# Mutating a minibinder against the acyl-CoA thioesterase YciA

The target, YciA from Pseudomonadota: MQILTKSTQEIKEHDLVLKLMPMPSDSNINGHVFGGWTMSQIDIAGSILAAKIADGKVATIAVNYIQFKTPILVGDLISLYASIVKTGNTSITVSVEIYTQKRPFNHESVKAVEAKLTYVAIDKQGNSRPLTSI

The starting 76-residue binder: GYSPEARAVIARLRAALNEDVSEYRVEAEFRPSIDAAGDLELDPTEARWRKGDAPAESVRFPEPVGVTLTDFLRLL

Computed backbone of the complex, before any changes:
């Protein structure tokens, strides 16, 4: 079980991209959030950061991995953090992590998912382009 | 489309992930392409997954299947 300390939480605040609470429609009858929904949010969070780095549109070319660790339940408060792992000529590789907090949301955050995704910068025609467009 | 075998494997994974996602690891690769309207599409080329230390399952898409990234992720 991986838990954020207070000082680590302050540093990670700079990496926060999304904070949200899954709704019943995002879950099965037992309140477990669908894996597909979770993966879509991870892609959204990663693409937001990648688009900032590319200063433009990006496309997902790989889910390097998504590692689910603990369940996410309806009513959990989840925080998605994203940071840059590396860049290539046209590509951006992003780390995305999801932390959950149980009601009343004033206790430790638990890492529920860790992921790595690779994006490519694209031009208006949808072709890949170099990140170095200075 | 997916082959009947690939659909069966994906359906089993979706059912498991809709009950308990714990300990699953998922990987996927995509081929970008431009449709007739000039919009970017992402065709999956391979997906792999496993739970804990269990043997991995995978599916390959050697030809374009014409699904969006969002549609593919919703299969999981």

The site centres on a target strand, where I61, V63, I66 and F68 form backbone hydrogen bonds with the binder's first strand. The binder's second strand lies against target A59, T60 and I122, its first helix reaches target N28 and F34, and its second helix meets target M39, D43 and T60.

Nothing here has been assayed: structures and effects on binding are all computed predictions. Each variant is built on and compared with the template, the best design so far. Residues belong to the binder unless marked as the target's.

1. Introducing N18→S is predicted to leave binding about the same. In the first helix, serine keeps asparagine's contact with target F34 and the backbone hydrogen bond to target N28, so the amide seems dispensable. The template stays.

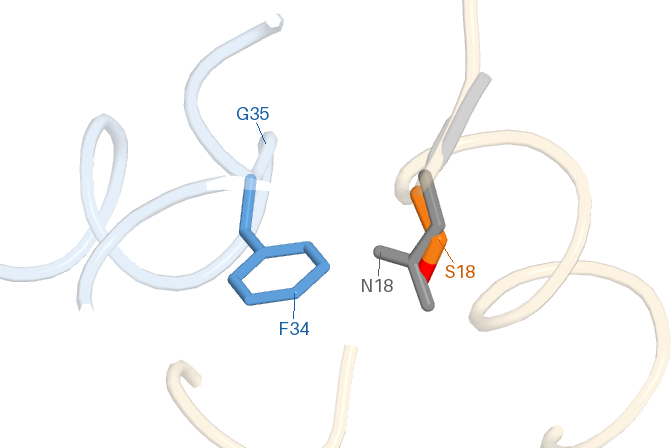
N18→S near target F34 and G35, with the old side chain gray, the new one orange and target residues blue. Dashes in these pictures mark polar contacts in a single prediction; the text counts only contacts that most of the models share.

2. For L69→F, predicted affinity is essentially unaltered. This second-helix position still rests against target D43 and T60, and the ring also reaches target V63. The extra contact brings no evident benefit, so leucine remains.

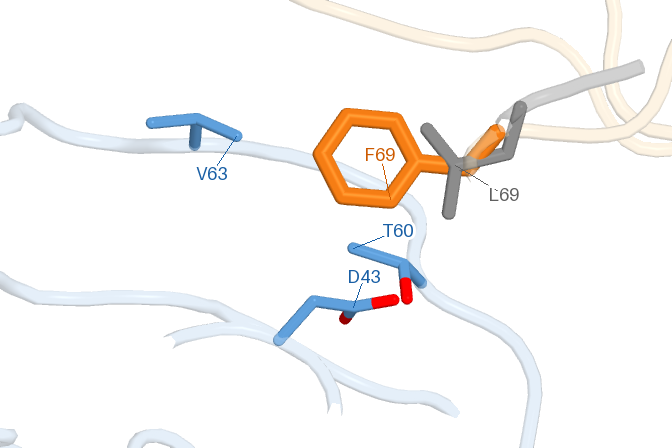
L69→F with target D43, T60 and V63.

3. Here's what S22→D and R31→D do together: they sharply lower predicted affinity. In the template, loop residue S22 grazes target residues 68–71, and R31 in the first strand has no lasting target contact. The variant cannot be placed reliably, so contacts explain nothing and neither mutation can be blamed alone.

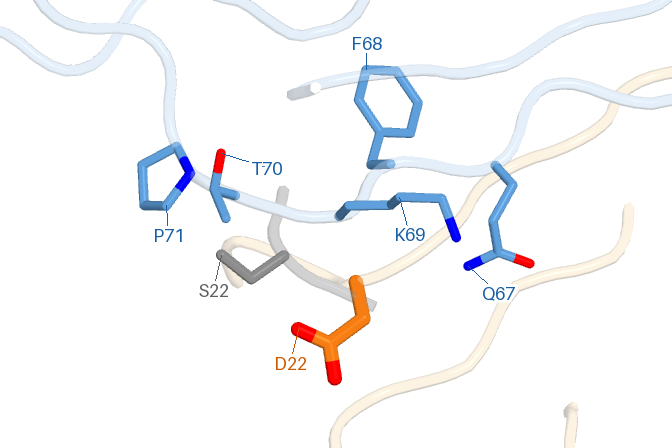
S22→D, with the variant overlaid on the template's pose, beside target Q67 through P71.

4. Introducing R25→W is expected to lower binding. Arginine in the first strand lies against target Y65 and Q67 and hydrogen-bonds to the latter. A rigid indole may be a poor substitute for that flexible polar chain, though the variant's position is too uncertain to tell.

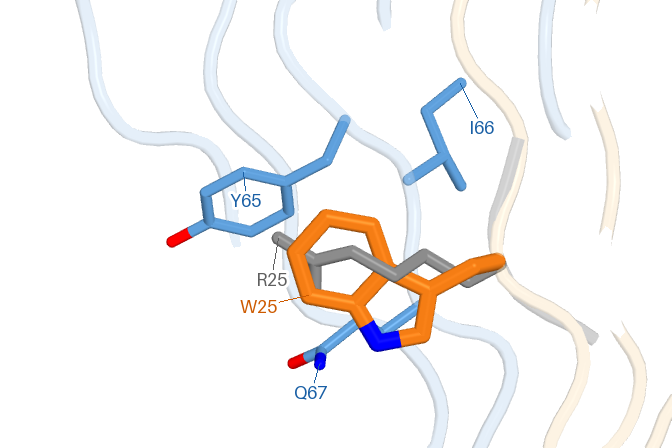
R25→W with target Y65, I66 and Q67.

5. Modelled affinity for D20→E is about unchanged. Aspartate in this loop only brushes target P71, and the longer glutamate finds no steady partner. The mutation is not kept.

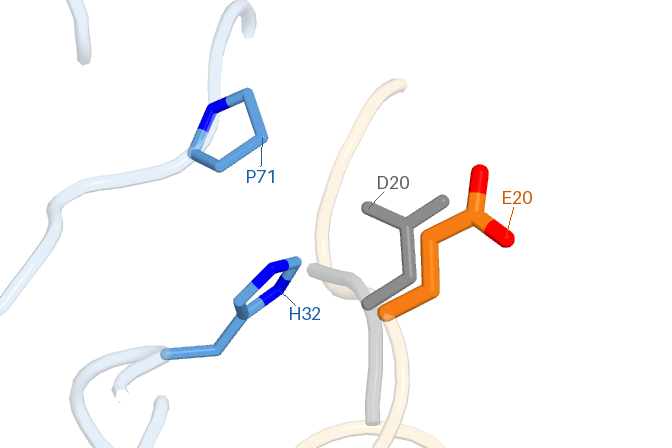
D20→E near target H32 and P71.

6. Here's what L17→K does: it lowers computed affinity. Leucine in the first helix makes only glancing contact with target G35, and no dependable pose emerges with lysine. Charge may be unwelcome here, but the contacts do not establish a cause.

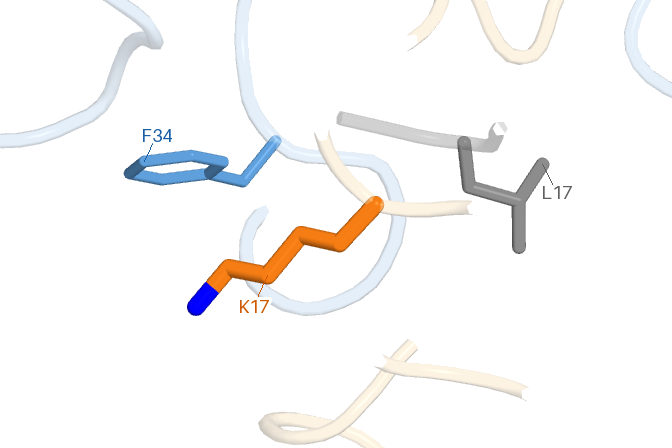
L17→K beside target F34.

7. Introducing E23→G is predicted to raise binding. At the start of the first strand, glycine preserves the backbone pairing with target F68, while L42 gains contact with target A59. Glycine's freedom may help the strand settle, although the local contacts show no reason for the gain. G23 enters the template.

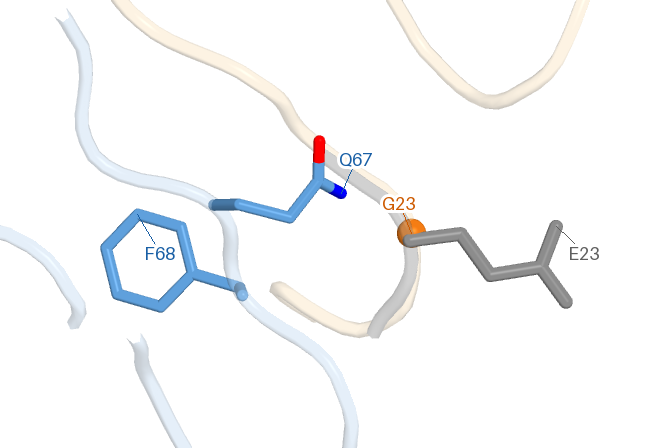
E23→G with target Q67 and F68.

8. With S22→Y, predicted affinity is compromised. Tyrosine leans on target K69, T70 and P71, which serine only skims, but R25 loses its hold on target Q67 and L17 loses a backbone bond to target G35. Accommodating the ring may disturb these neighbouring contacts.

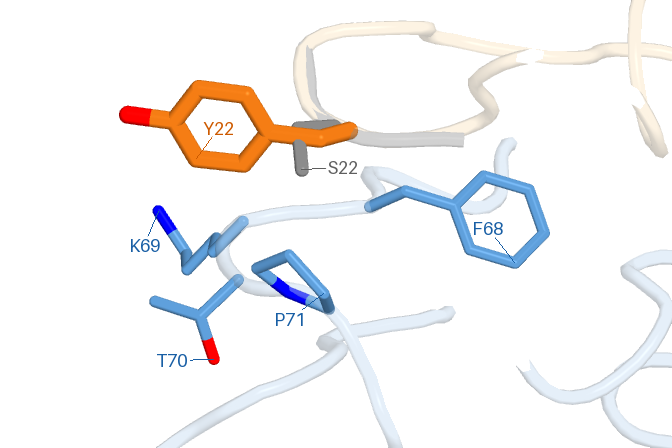
S22→Y beside target F68, K69, T70 and P71.

9. Here's what R25→Y does: it weakens modelled binding. Tyrosine still touches target Y65 and Q67 but lacks arginine's hydrogen bond. Y24 also loses its backbone bond to target Q67, and V26 and L40 lose contact with target M39 and I122, respectively. Together with tryptophan, this suggests that large aromatics suit the position poorly.

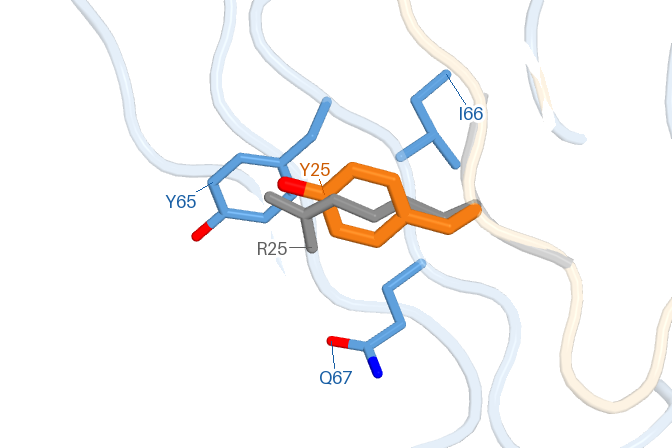
R25→Y with target Y65, I66 and Q67.

10. Introducing L42→E is expected to raise binding greatly. Leucine in the second strand rests on target A59 and T60, whereas glutamate hydrogen-bonds to the backbone of target T60, plausibly satisfying a polar group that leucine can only cover. F30 gains contact with target T60, and P32 with target A59. R25 loses its bond to target Q67, so that bond appears inessential. E42 joins the template.

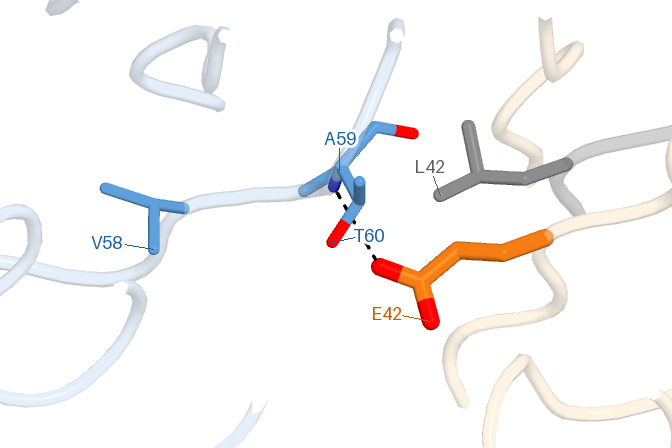
L42→E with target V58, A59 and T60.

11. For N18→D with L69→S, computed affinity is much improved. Aspartate gives up contact with target F34 but adds packing and another hydrogen bond to target N28. Serine hydrogen-bonds to target D43 and T60, polar residues that leucine merely touches, and G23 gains a backbone bond to target Q67. Either mutation could drive the gain, and both are carried forward.

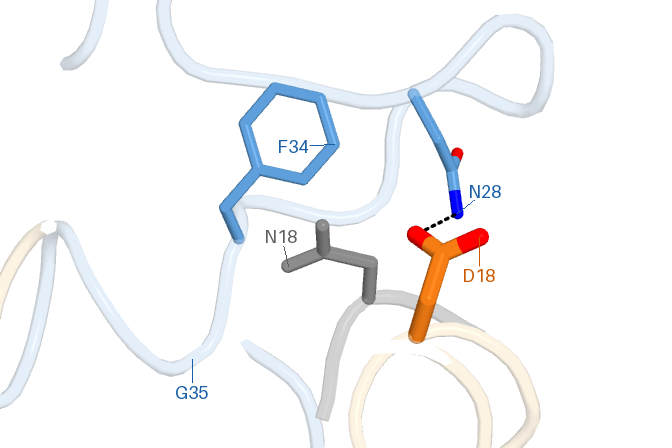
N18→D near target N28, F34 and G35.

12. Here's what Y24→V does: it keeps predicted affinity roughly level. Valine retains this first-strand position's backbone bonds to target Q67 and F68 and adds packing against the latter. L17 gains contacts with target G35 while D18 loses some with target N28, perhaps an even trade. The template keeps tyrosine.

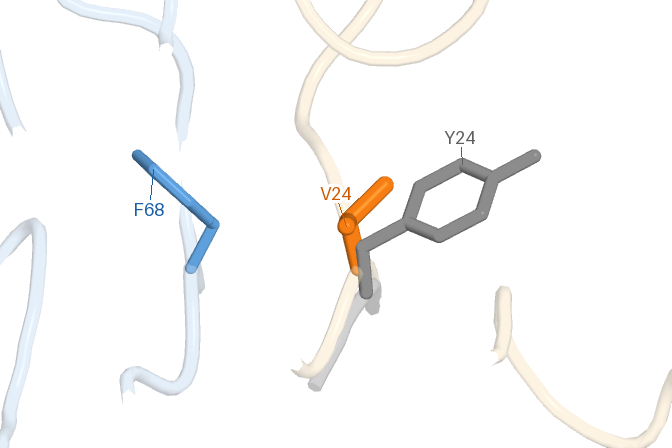
Y24→V beside target F68.

13. Introducing S69→Q is predicted to lower binding steeply. Glutamine keeps the hydrogen bond to target D43 but not the one to target T60, and D18 loses a bond to target N28. Polarity alone seems insufficient: serine's short hydroxyl probably fits between its two partners better than a long amide.

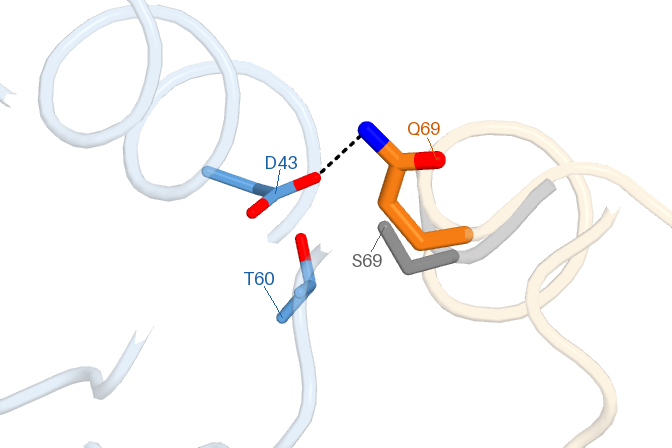
S69→Q with target D43 and T60.

14. Modelled affinity for the reversion E42→L is severely compromised. Leucine touches target A59 and T60 but cannot replace glutamate's hydrogen bond, and P32 loses contact with target A59 and I61. This mirrors variant 10 and supports a role for glutamate in seating the nearby strands.

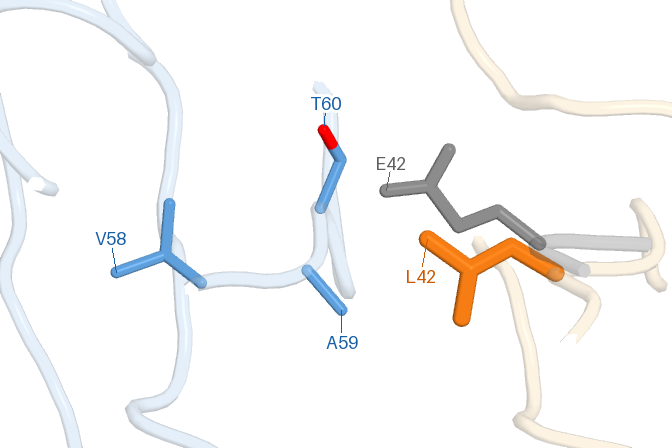
E42→L with target V58, A59 and T60.

15. Here's what E27→Q does: it leaves expected affinity about where it is. Glutamine in the first strand keeps the contact with target Y65 and adds a hydrogen bond to the backbone of target N64. That bond may simply replace one to water. The template retains E27.

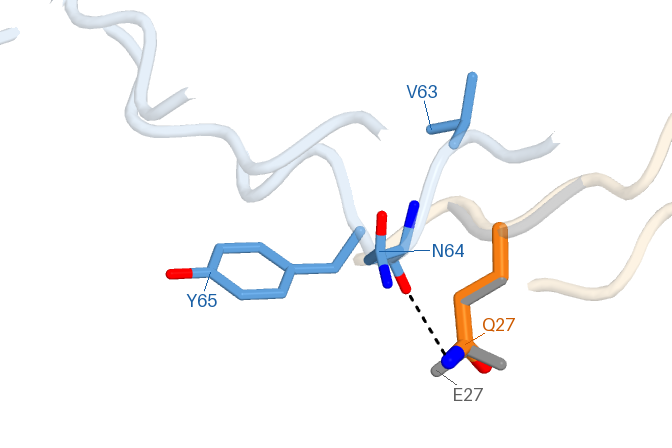
E27→Q near target V63, N64 and Y65.

16. Introducing Y24→S is predicted to lower binding greatly. The backbone bonds to target Q67 and F68 survive, but the binder shifts: D18 lets go of target N28, and L17 settles against target G35 and G36. Since valine is tolerated, the position probably needs some nonpolar bulk or a strand-favouring residue rather than a ring specifically.

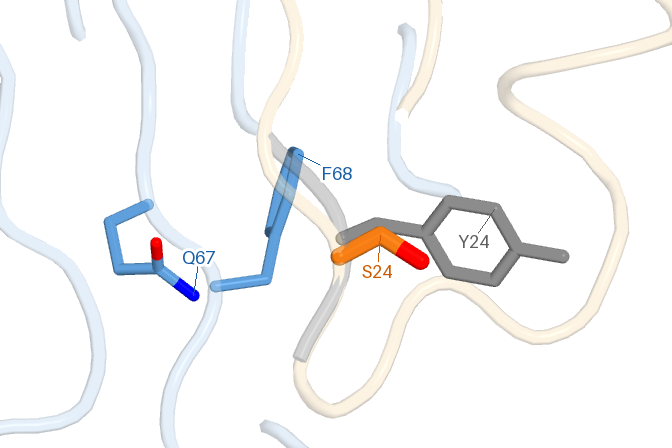
Y24→S with target Q67 and F68.

The best design is variant 11, which carries N18→D, E23→G, L42→E and L69→S and is predicted to bind far better than the start.

Its sequence: GYSPEARAVIARLRAALDEDVSGYRVEAEFRPSIDAAGDLEEDPTEARWRKGDAPAESVRFPEPVGVTSTDFLRLL

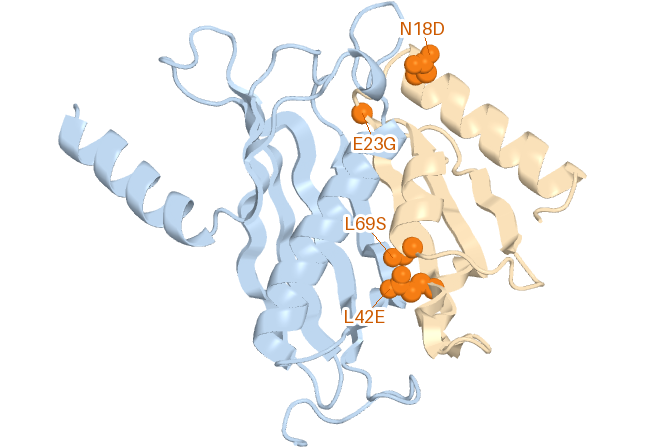
The final complex, with the target pale blue, the binder pale orange and side chains that differ from the start as orange spheres.

The predictions favour a binder that pairs its backbone with the target's strand through G23, Y24, V26, A28 and F30. Nonpolar side chains surround this pairing in the confidently modelled final complex: V26, L73 and L76 cover target M39, while P32 and L40 meet target A59.

Around target T60, they favour well-placed polar groups: glutamate at 42 to reach its backbone, and serine at 69 to bridge it and target D43. Aspartate at 18 engages target N28, although its benefit is never separated from that of S69. Glycine is preferred to glutamate at 23, and either tyrosine or valine serves at 24.

They disfavour large aromatics at 25, tyrosine at 22, aspartates at 22 and 31 together, lysine at 17, serine at 24, leucine at 42 and glutamine at 69. An added contact alone, as with F69 or Q27, need not raise predicted affinity, so each mutation is best judged by its effect across the whole interface.